Design review of a minibinder against the pseudopilin GspG

The target is GspG, the major pseudopilin of the type II secretion system in Pseudomonadota, in a sequence that may cover just one domain: VLPSQDRAMVEKARADVALLEQALDNYRLENLAYPRTDDGLQALLKPPASLARPERYRPGGYIRRLPDDPWGNPYQYAFPGRNGRFDVYSFGADGAAGGEGDGADIGNWH

The starting design is a 79-residue minibinder: MKSKKEQRIELLEDLQIYQDLKERYESEEFEEKIEREAAKSSDPEERERITQYYRNIKKRQLVINKELIKQTKEKLKAL

The two are predicted to dock like this:
Amino acid sequence: VLPSQDRAMVEKARADVALLEQALDNYRLENLAYPRTDDGLQALLKPPASLARPERYRPGGYIRRLPDDPWGNPYQYAFPGRNGRFDVYSFGADGAAGGEGDGADIGNWH
Amino acid sequence: MKSKKEQRIELLEDLQIYQDLKERYESEEFEEKIEREAAKSSDPEERERITQYYRNIKKRQLVINKELIKQTKEKLKAL
Repeated sequence: VLPSQDRAMVEKARADVALLEQALDNYRLENLAYPRTDDGLQALLKPPASLARPERYRPGGYIRRLPDDPWGNPYQYAFPGRNGRFDVYSFGADGAAGGEGDGADIGNWH
Repeated sequence: MKSKKEQRIELLEDLQIYQDLKERYESEEFEEKIEREAAKSSDPEERERITQYYRNIKKRQLVINKELIKQTKEKLKAL
């Protein structure tokens, strides 16, 4: 039996996605590229090894901490994304790649 | 409003990004990165988890980049 989603959890996930999107845009403004998928959202906390000019990286990072989604799982990140410049999203309540299920992914494409 | 010239420039830049990332995920350098990341742990179960994490990234990104390359080439032909 999978946990159900409720409206408050969906709203939290949407707010977290928006916060991460803003942090990613600030990262790009200062480092001139989005993090690669394999750098992950950790690039918002510490400079990734792939960064050519790590001295440009903002001291203290681009977000104070990485939120977990409302179901306790990490948010997912891809660049390039399937849905735009990058994808940031939650798998939802079922905790798996959601595709079309009732735990539909909640991402920056909404 | 973007001109056809501006649209072409943007599509060519996008195409270069997608091709570069596809080459990266196909490269020996990326395989070496997986090994380096897994080596950060002495626990065999954690090493396997890290390896699978990056292999899943490679699989997903190769699919995405191949599709974006195709779509971008089609848009360039349509200009």

The site on GspG has two main parts. One is polar, with R36 in a loop leading into the helical residues T37, D38 and D39. The other is a loop from F79 to G84, flanked by strands, where F79 and P80 offer nonpolar rings to pack against.

The starting binder meets this site with three helices. Its R24, Y25, F30, K33, Y54 and I57 gather around target D38, while its Y18, I64, N65 and L68 lie against target P80. Binder I17 and L21 touch target F79, and L21 also reaches target R36. Binder Q61 spans target T37 and P80, and binder R60 hydrogen bonds to target Y89. All structures and changes in binding described here are computed predictions, not measurements.

1. With N65D in place, the binder is predicted to hold the target about as tightly as before. The asparagine on helix 3 rests against target P80, whereas the aspartate only grazes it, and binder I17 loses its contact with target F79. The two side chains are nearly the same size, and neither the added charge nor the lighter packing seems to matter much. The starting design remains the running best.

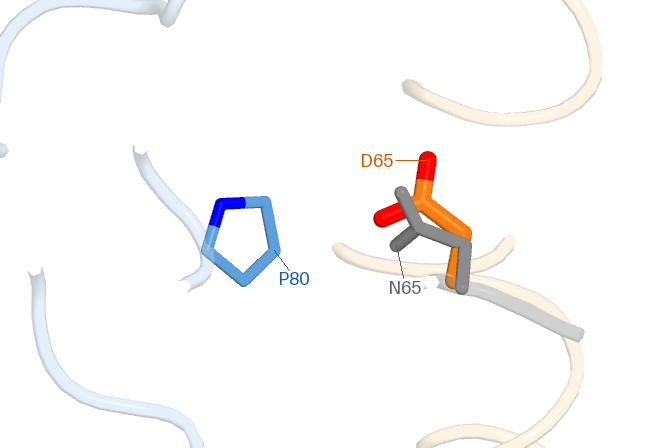
N65D beside target P80, with the old side chain in gray, the new one in orange and the target in blue. The close-ups each come from a single predicted structure, whose polar contacts are dashed; a bond that most other predictions lack is treated as absent in the text.

2. Judged against the running best, F30I confers much weaker predicted binding. The phenylalanine on helix 2 lies against target D38. With isoleucine the complex has no reliable modelled arrangement, so there are no new contacts to read. A shorter, branched side chain probably cannot cover the surface that the flat ring does, and F30 stays.

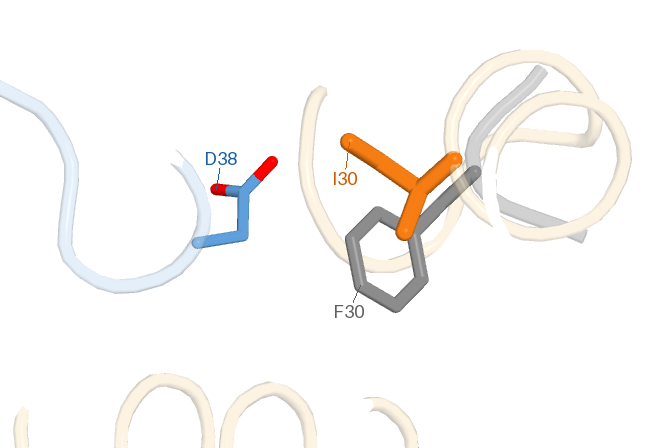
F30I near target D38, with the variant laid onto the earlier design's pose.

3. Introducing Y54A sharply lowers the binder's predicted affinity. The tyrosine reaches from helix 3 to pack against target D38, and the alanine variant cannot be placed on the target with confidence. Cutting the side chain back to a methyl group likely removes part of the wall around that aspartate. The swap is dropped.

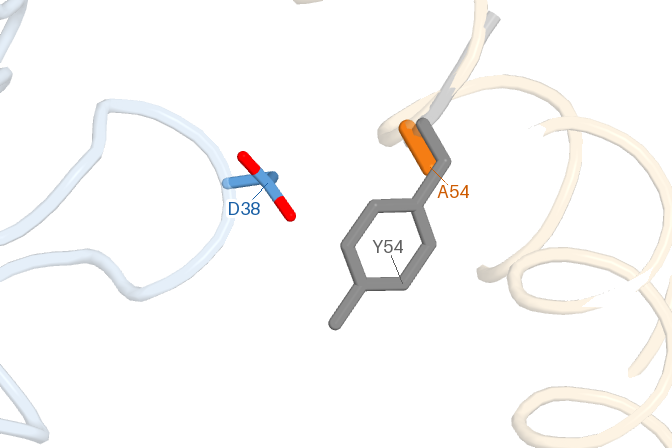
Y54A near target D38, with the variant superimposed on the earlier design's pose.

4. Summed up briefly, the prediction for R24H is far better. The arginine on helix 1 forms a salt bridge with target D38, but it also presses against target R36, bringing like charges together. Histidine keeps the packing on R36 and hydrogen bonds to D38. Because histidine is mostly neutral, the likely gain is relief from repulsion without giving up a polar partner for D38, even though binder K33 now sits near the charge of target R36. This variant becomes the running best, and R24H is carried forward.

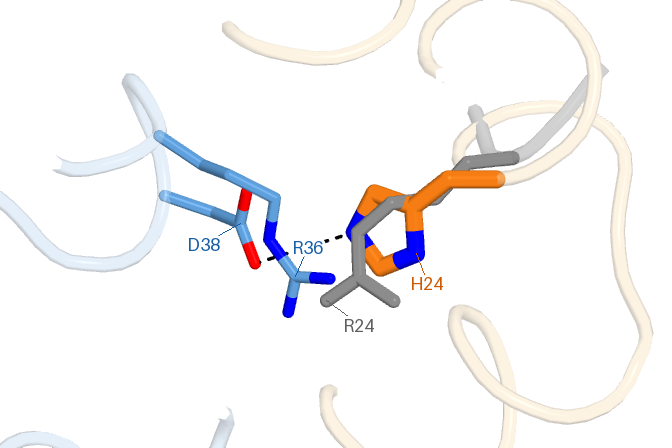
R24H with target R36 and D38.

5. The I57L variant comes down to this: it is expected to bind much worse. Both side chains pack from helix 3 against target T37 and D38, so the visible differences lie elsewhere. Binder Y25 gains a hydrogen bond to the backbone of target T37, while binder Q61 stops packing on that threonine. Moving the branch point may disturb a close fit, but the contacts do not explain so large a loss. I57 is retained.

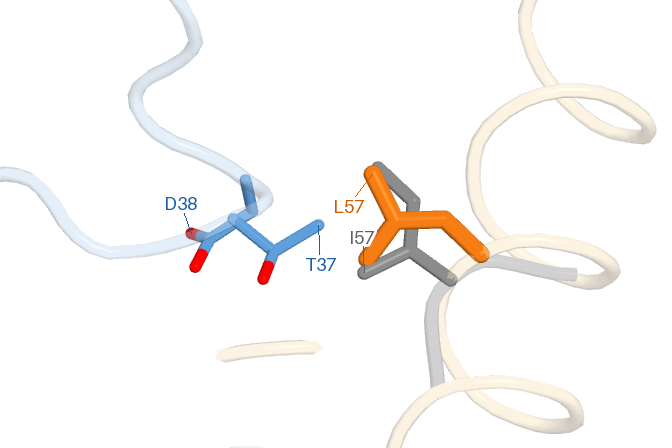
I57L with target T37 and D38.

6. Relative to the running best, I57H makes the modelled interaction far weaker. The isoleucine's packing on target T37 and D38 gives way to a complex with no dependable pose. Since both a polar ring and the isomeric leucine fare badly, this position appears to need the shape of isoleucine as well as its nonpolar character. The running best is unchanged.

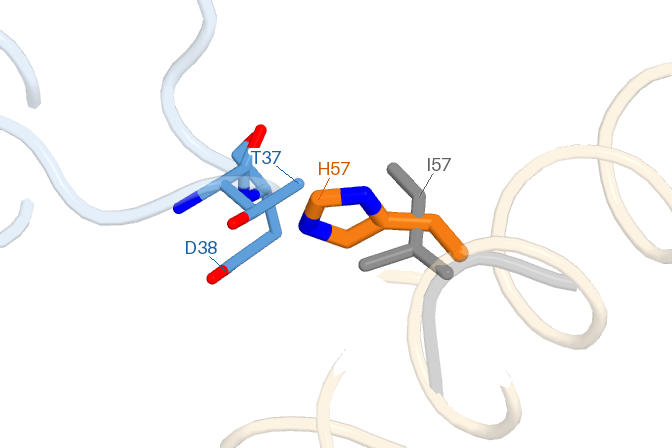
I57H near target T37 and D38, with the variant overlaid on the earlier design's pose.

7. Once Y25Q is made, the binder is predicted to hold the target far more loosely. In the running best, this helix 1 tyrosine packs against target D38 and hydrogen bonds to both its side chain and its backbone. The glutamine variant has no trustworthy placement. Glutamine can form hydrogen bonds too, but it presumably lacks the reach and rigid surface of the phenol ring. Y25 stays.

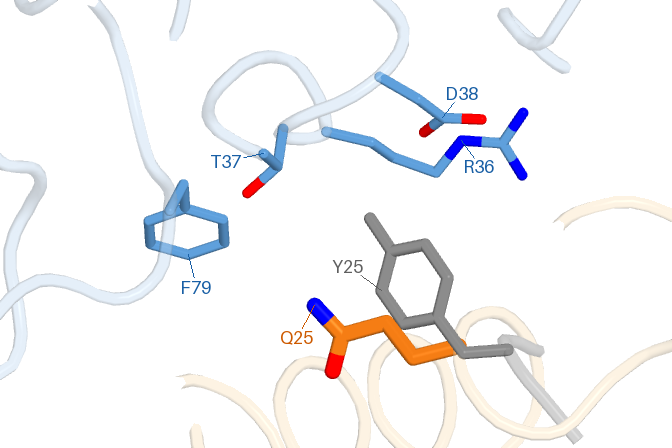
Y25Q with target R36, T37, D38 and F79.

8. Compared with the running best, N65W confers greatly diminished computed binding. The asparagine touches target P80, and with tryptophan there the binder finds no well-defined position on the target. As the similarly sized aspartate is tolerated, the likely trouble is bulk, with too little room for an indole beside the loop. The swap is not kept.

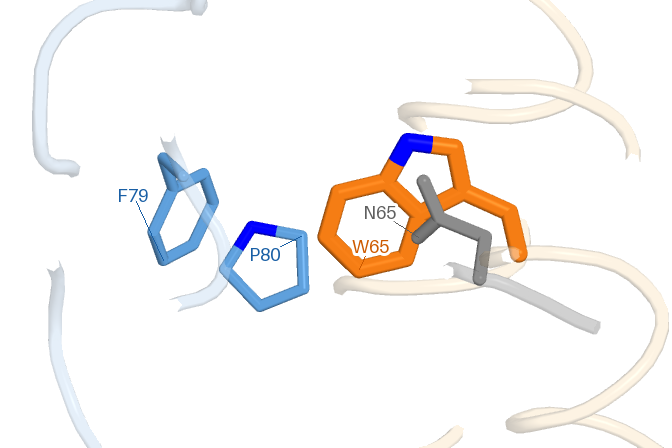
N65W beside target F79 and P80.

9. Putting Y25W into the binder greatly decreases its predicted affinity. Tryptophan packs on target T37 and gives up all of the tyrosine's contacts with target D38. Binder H24 gains a hydrogen bond to target R36, which evidently does not make up the difference. An aromatic side chain alone seems insufficient here, at least when it is larger and lacks the hydroxyl. The tyrosine remains.

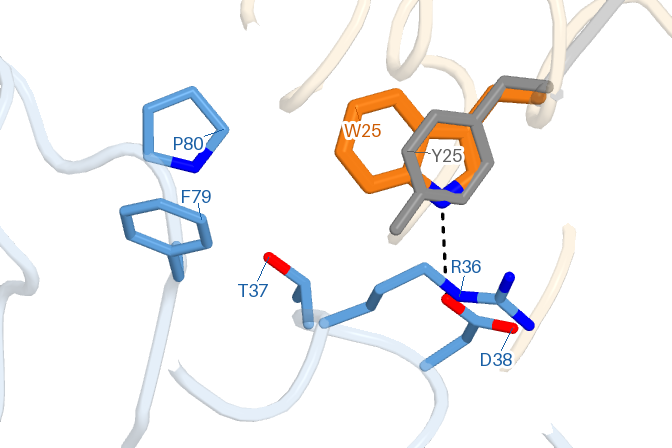
Y25W among target R36, T37, D38, F79 and P80.

10. In short, the computed verdict on Y54G is much worse. Where tyrosine lies against target D38, glycine makes no lasting contact. Binder Y25 also loses its hydrogen bond to the D38 backbone, and binder K33 no longer sits near target R36. Glycine may loosen helix 3, but helix-friendly alanine also does badly, so the missing tyrosine side chain is the simpler explanation for both. Y54 is kept.

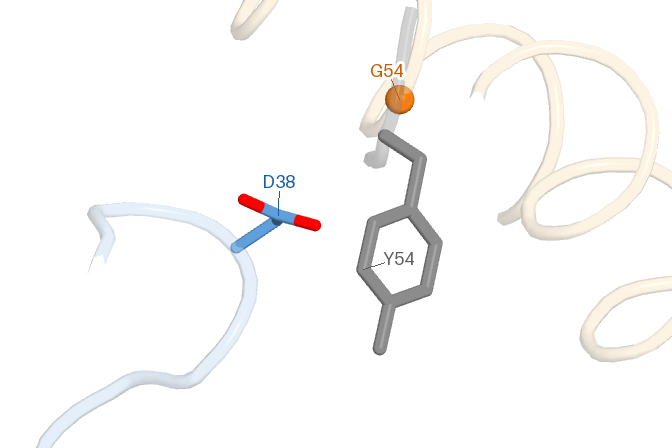
Y54G beside target D38.

11. The upshot for the Q61E variant is far poorer predicted binding. The glutamine on helix 3 packs on target T37 and hydrogen bonds to both T37 and the backbone of target P80. Glutamate preserves the T37 contacts but loses the bond to P80, while binder H24 picks up one to target R36. A charged carboxylate cannot donate a hydrogen bond to a backbone carbonyl, which suggests that the amide NH2 is what matters. Q61 stays.

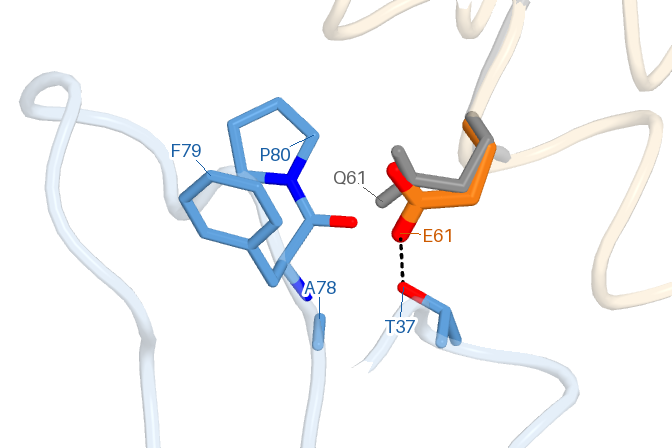
Q61E with target T37, A78, F79 and P80.

12. Set against the running best, Y25L leaves the modelled interaction much weaker. Leucine keeps neither the hydrogen bonds nor the packing on target D38, and it finds no other stable partner. Farther off, binder I64 and L68 lose their contacts with target P80 and G84 respectively, and binder K33 leaves the vicinity of target R36. The tyrosine may therefore help seat the binder across both parts of the site. The swap is discarded.

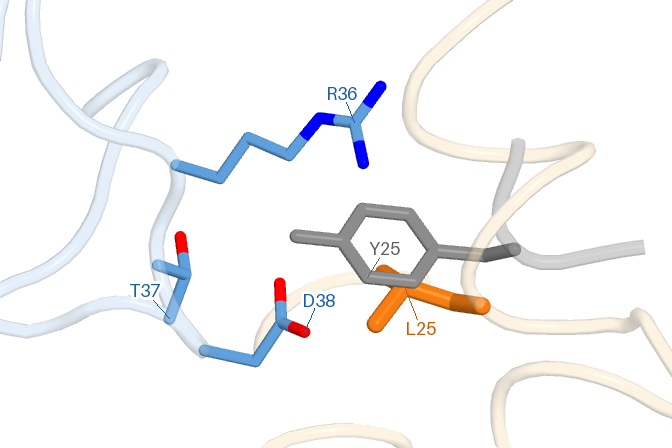
Y25L with target R36, T37 and D38.

13. With Y25F in place, the binder is expected to bind more loosely. Phenylalanine still packs on target D38, but without the hydroxyl it bonds to neither the side chain nor the backbone. The loss is clear, though smaller than with glutamine, tryptophan or leucine. That pattern suggests that the six-membered ring and its hydroxyl each contribute, and the running best keeps both.

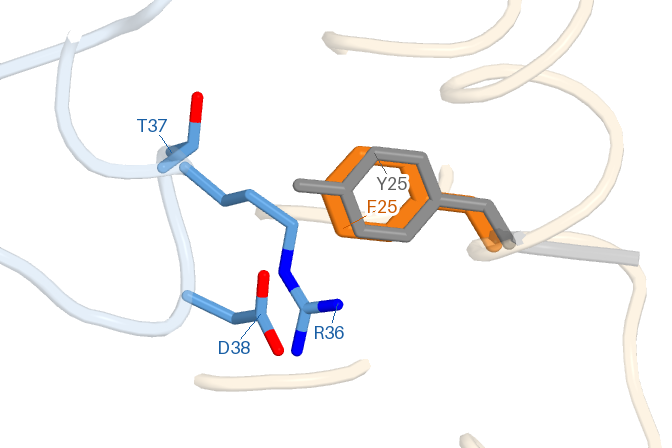
Y25F beside target R36, T37 and D38.

14. Judged against the running best, K33Y confers reduced predicted binding. The lysine on helix 2 forms salt bridges with target D38 and D39, packs on D38 and hydrogen bonds to its backbone. Tyrosine merely brushes D38. The swap does remove a positive charge near target R36, but pairing with the aspartates appears to be worth more than that repulsion costs. K33 is retained.

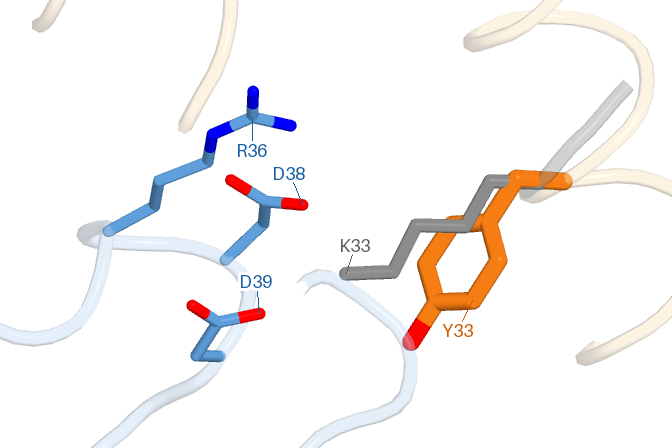
K33Y with target R36, D38 and D39.

15. Introducing I64N lowers the computed affinity. The isoleucine on helix 3 rests on target P80, whereas asparagine hydrogen bonds to the backbone of target P80 and G81. Binder N65 loses its own packing on P80, and binder K33 is no longer close to target R36. The new bonds probably do little more than replace bonds to water, and so fail to repay the lost nonpolar contact. I64 stays.

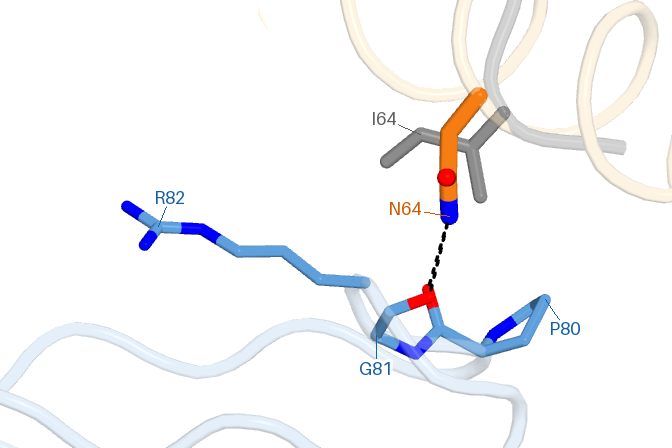
I64N with target P80, G81 and R82.

16. In a word, the prediction for Y18N is worse. The tyrosine on helix 1 lies against target P80, which asparagine hardly reaches, and the binder shifts on the target. Binder Y25 and Q61 lose their hydrogen bonds to the backbone of target D38 and P80 respectively, and binder K33 moves away from target R36. Aromatic rings pack well against proline, and this one may help set the binder's orientation. The swap is dropped.

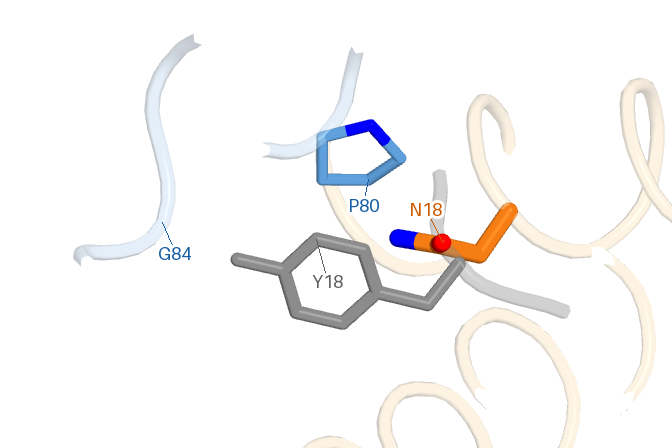
Y18N beside target P80 and G84.

17. The Q61A variant comes out this way: it is predicted to bind much worse. Alanine touches target P80 but loses the hydrogen bond to its backbone and all contact with target T37. Binder Y18 comes off P80, binder Y25 loses its bond to the backbone of target D38, and binder K33 draws away from target R36. A new salt bridge from binder D14 to target R28 and packing of binder I17 on target A33 do not compensate. Both alanine and glutamate lack the P80 backbone bond, which supports its importance. Q61 remains.

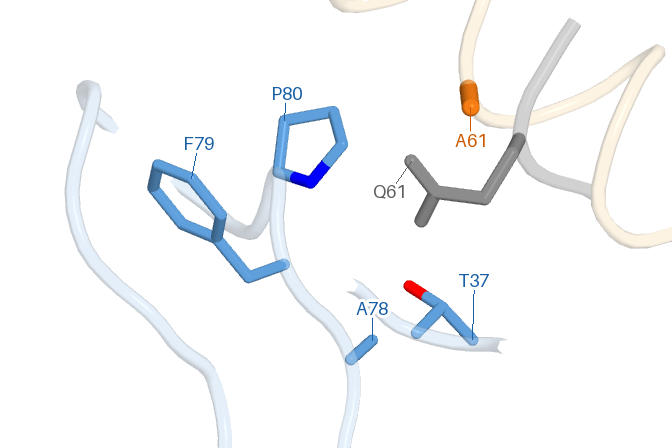
Q61A among target T37, A78, F79 and P80.

18. Relative to the running best, L21D makes the predicted interaction stronger. The leucine on helix 1 packs against target R36, F79 and P80, while aspartate keeps only P80. Binder Y18 gains contact with target G84, and binder K33 is no longer near target R36. Meanwhile binder Q61 loses its hydrogen bond to target T37, and binder I64 comes off P80. A negative charge may suit the neighbourhood of R36, but no salt bridge to it appears, and the contacts do not clearly explain the gain. This variant becomes the running best.

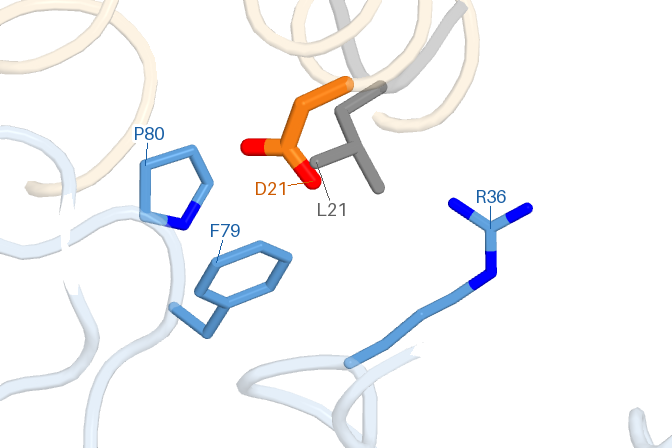
L21D with target R36, F79 and P80.

The best design overall is L21D/R24H, which has a confidently modelled interface and is predicted to bind far better than the start: MKSKKEQRIELLEDLQIYQDDKEHYESEEFEEKIEREAAKSSDPEERERITQYYRNIKKRQLVINKELIKQTKEKLKAL

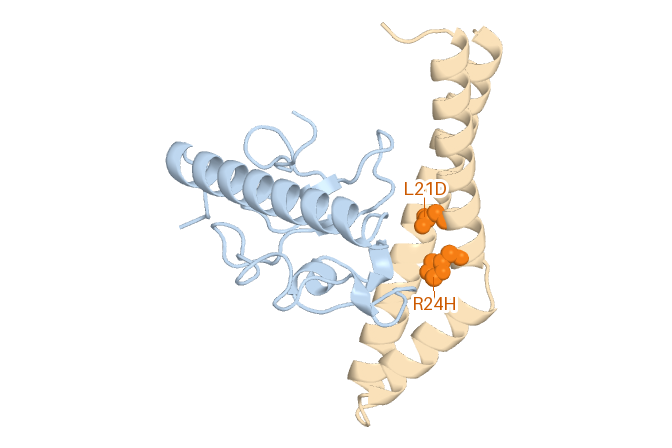
The whole final complex, with the target in pale blue, the binder in pale orange and the side chains changed by L21D/R24H as orange spheres.

The predictions favor a binder that closely surrounds target D38. On the binder, that means tyrosine at 25 for both packing and hydrogen bonding, the aromatic rings of F30 and Y54, and isoleucine at 57 against target T37 and D38. Charge is best judged position by position. Binder K33 is favored where it pairs with target D38 and D39, but at binder position 24, which packs directly on target R36, histidine does far better than arginine. Aspartate is preferred to leucine at binder position 21, for less certain reasons.

Along the target's P80 loop, the predictions favor binder Y18 against the proline, binder Q61 donating a hydrogen bond to its backbone, and nonpolar isoleucine over asparagine at binder position 64, which ends up against target G81. Binder I17 on target F79, binder L68 on target P80 and G84, and a salt bridge from binder R60 to target D87 complete the final interface, although no swap tests them.

The changes to avoid, by these predictions, are shrinking the binder's interface aromatics, removing the hydroxyl at 25 or enlarging its ring, and putting a bulky side chain at 65. Even conservative swaps such as I57L and Q61E carry large predicted losses, so this site appears to demand a close match in both side-chain shape and hydrogen-bond donors.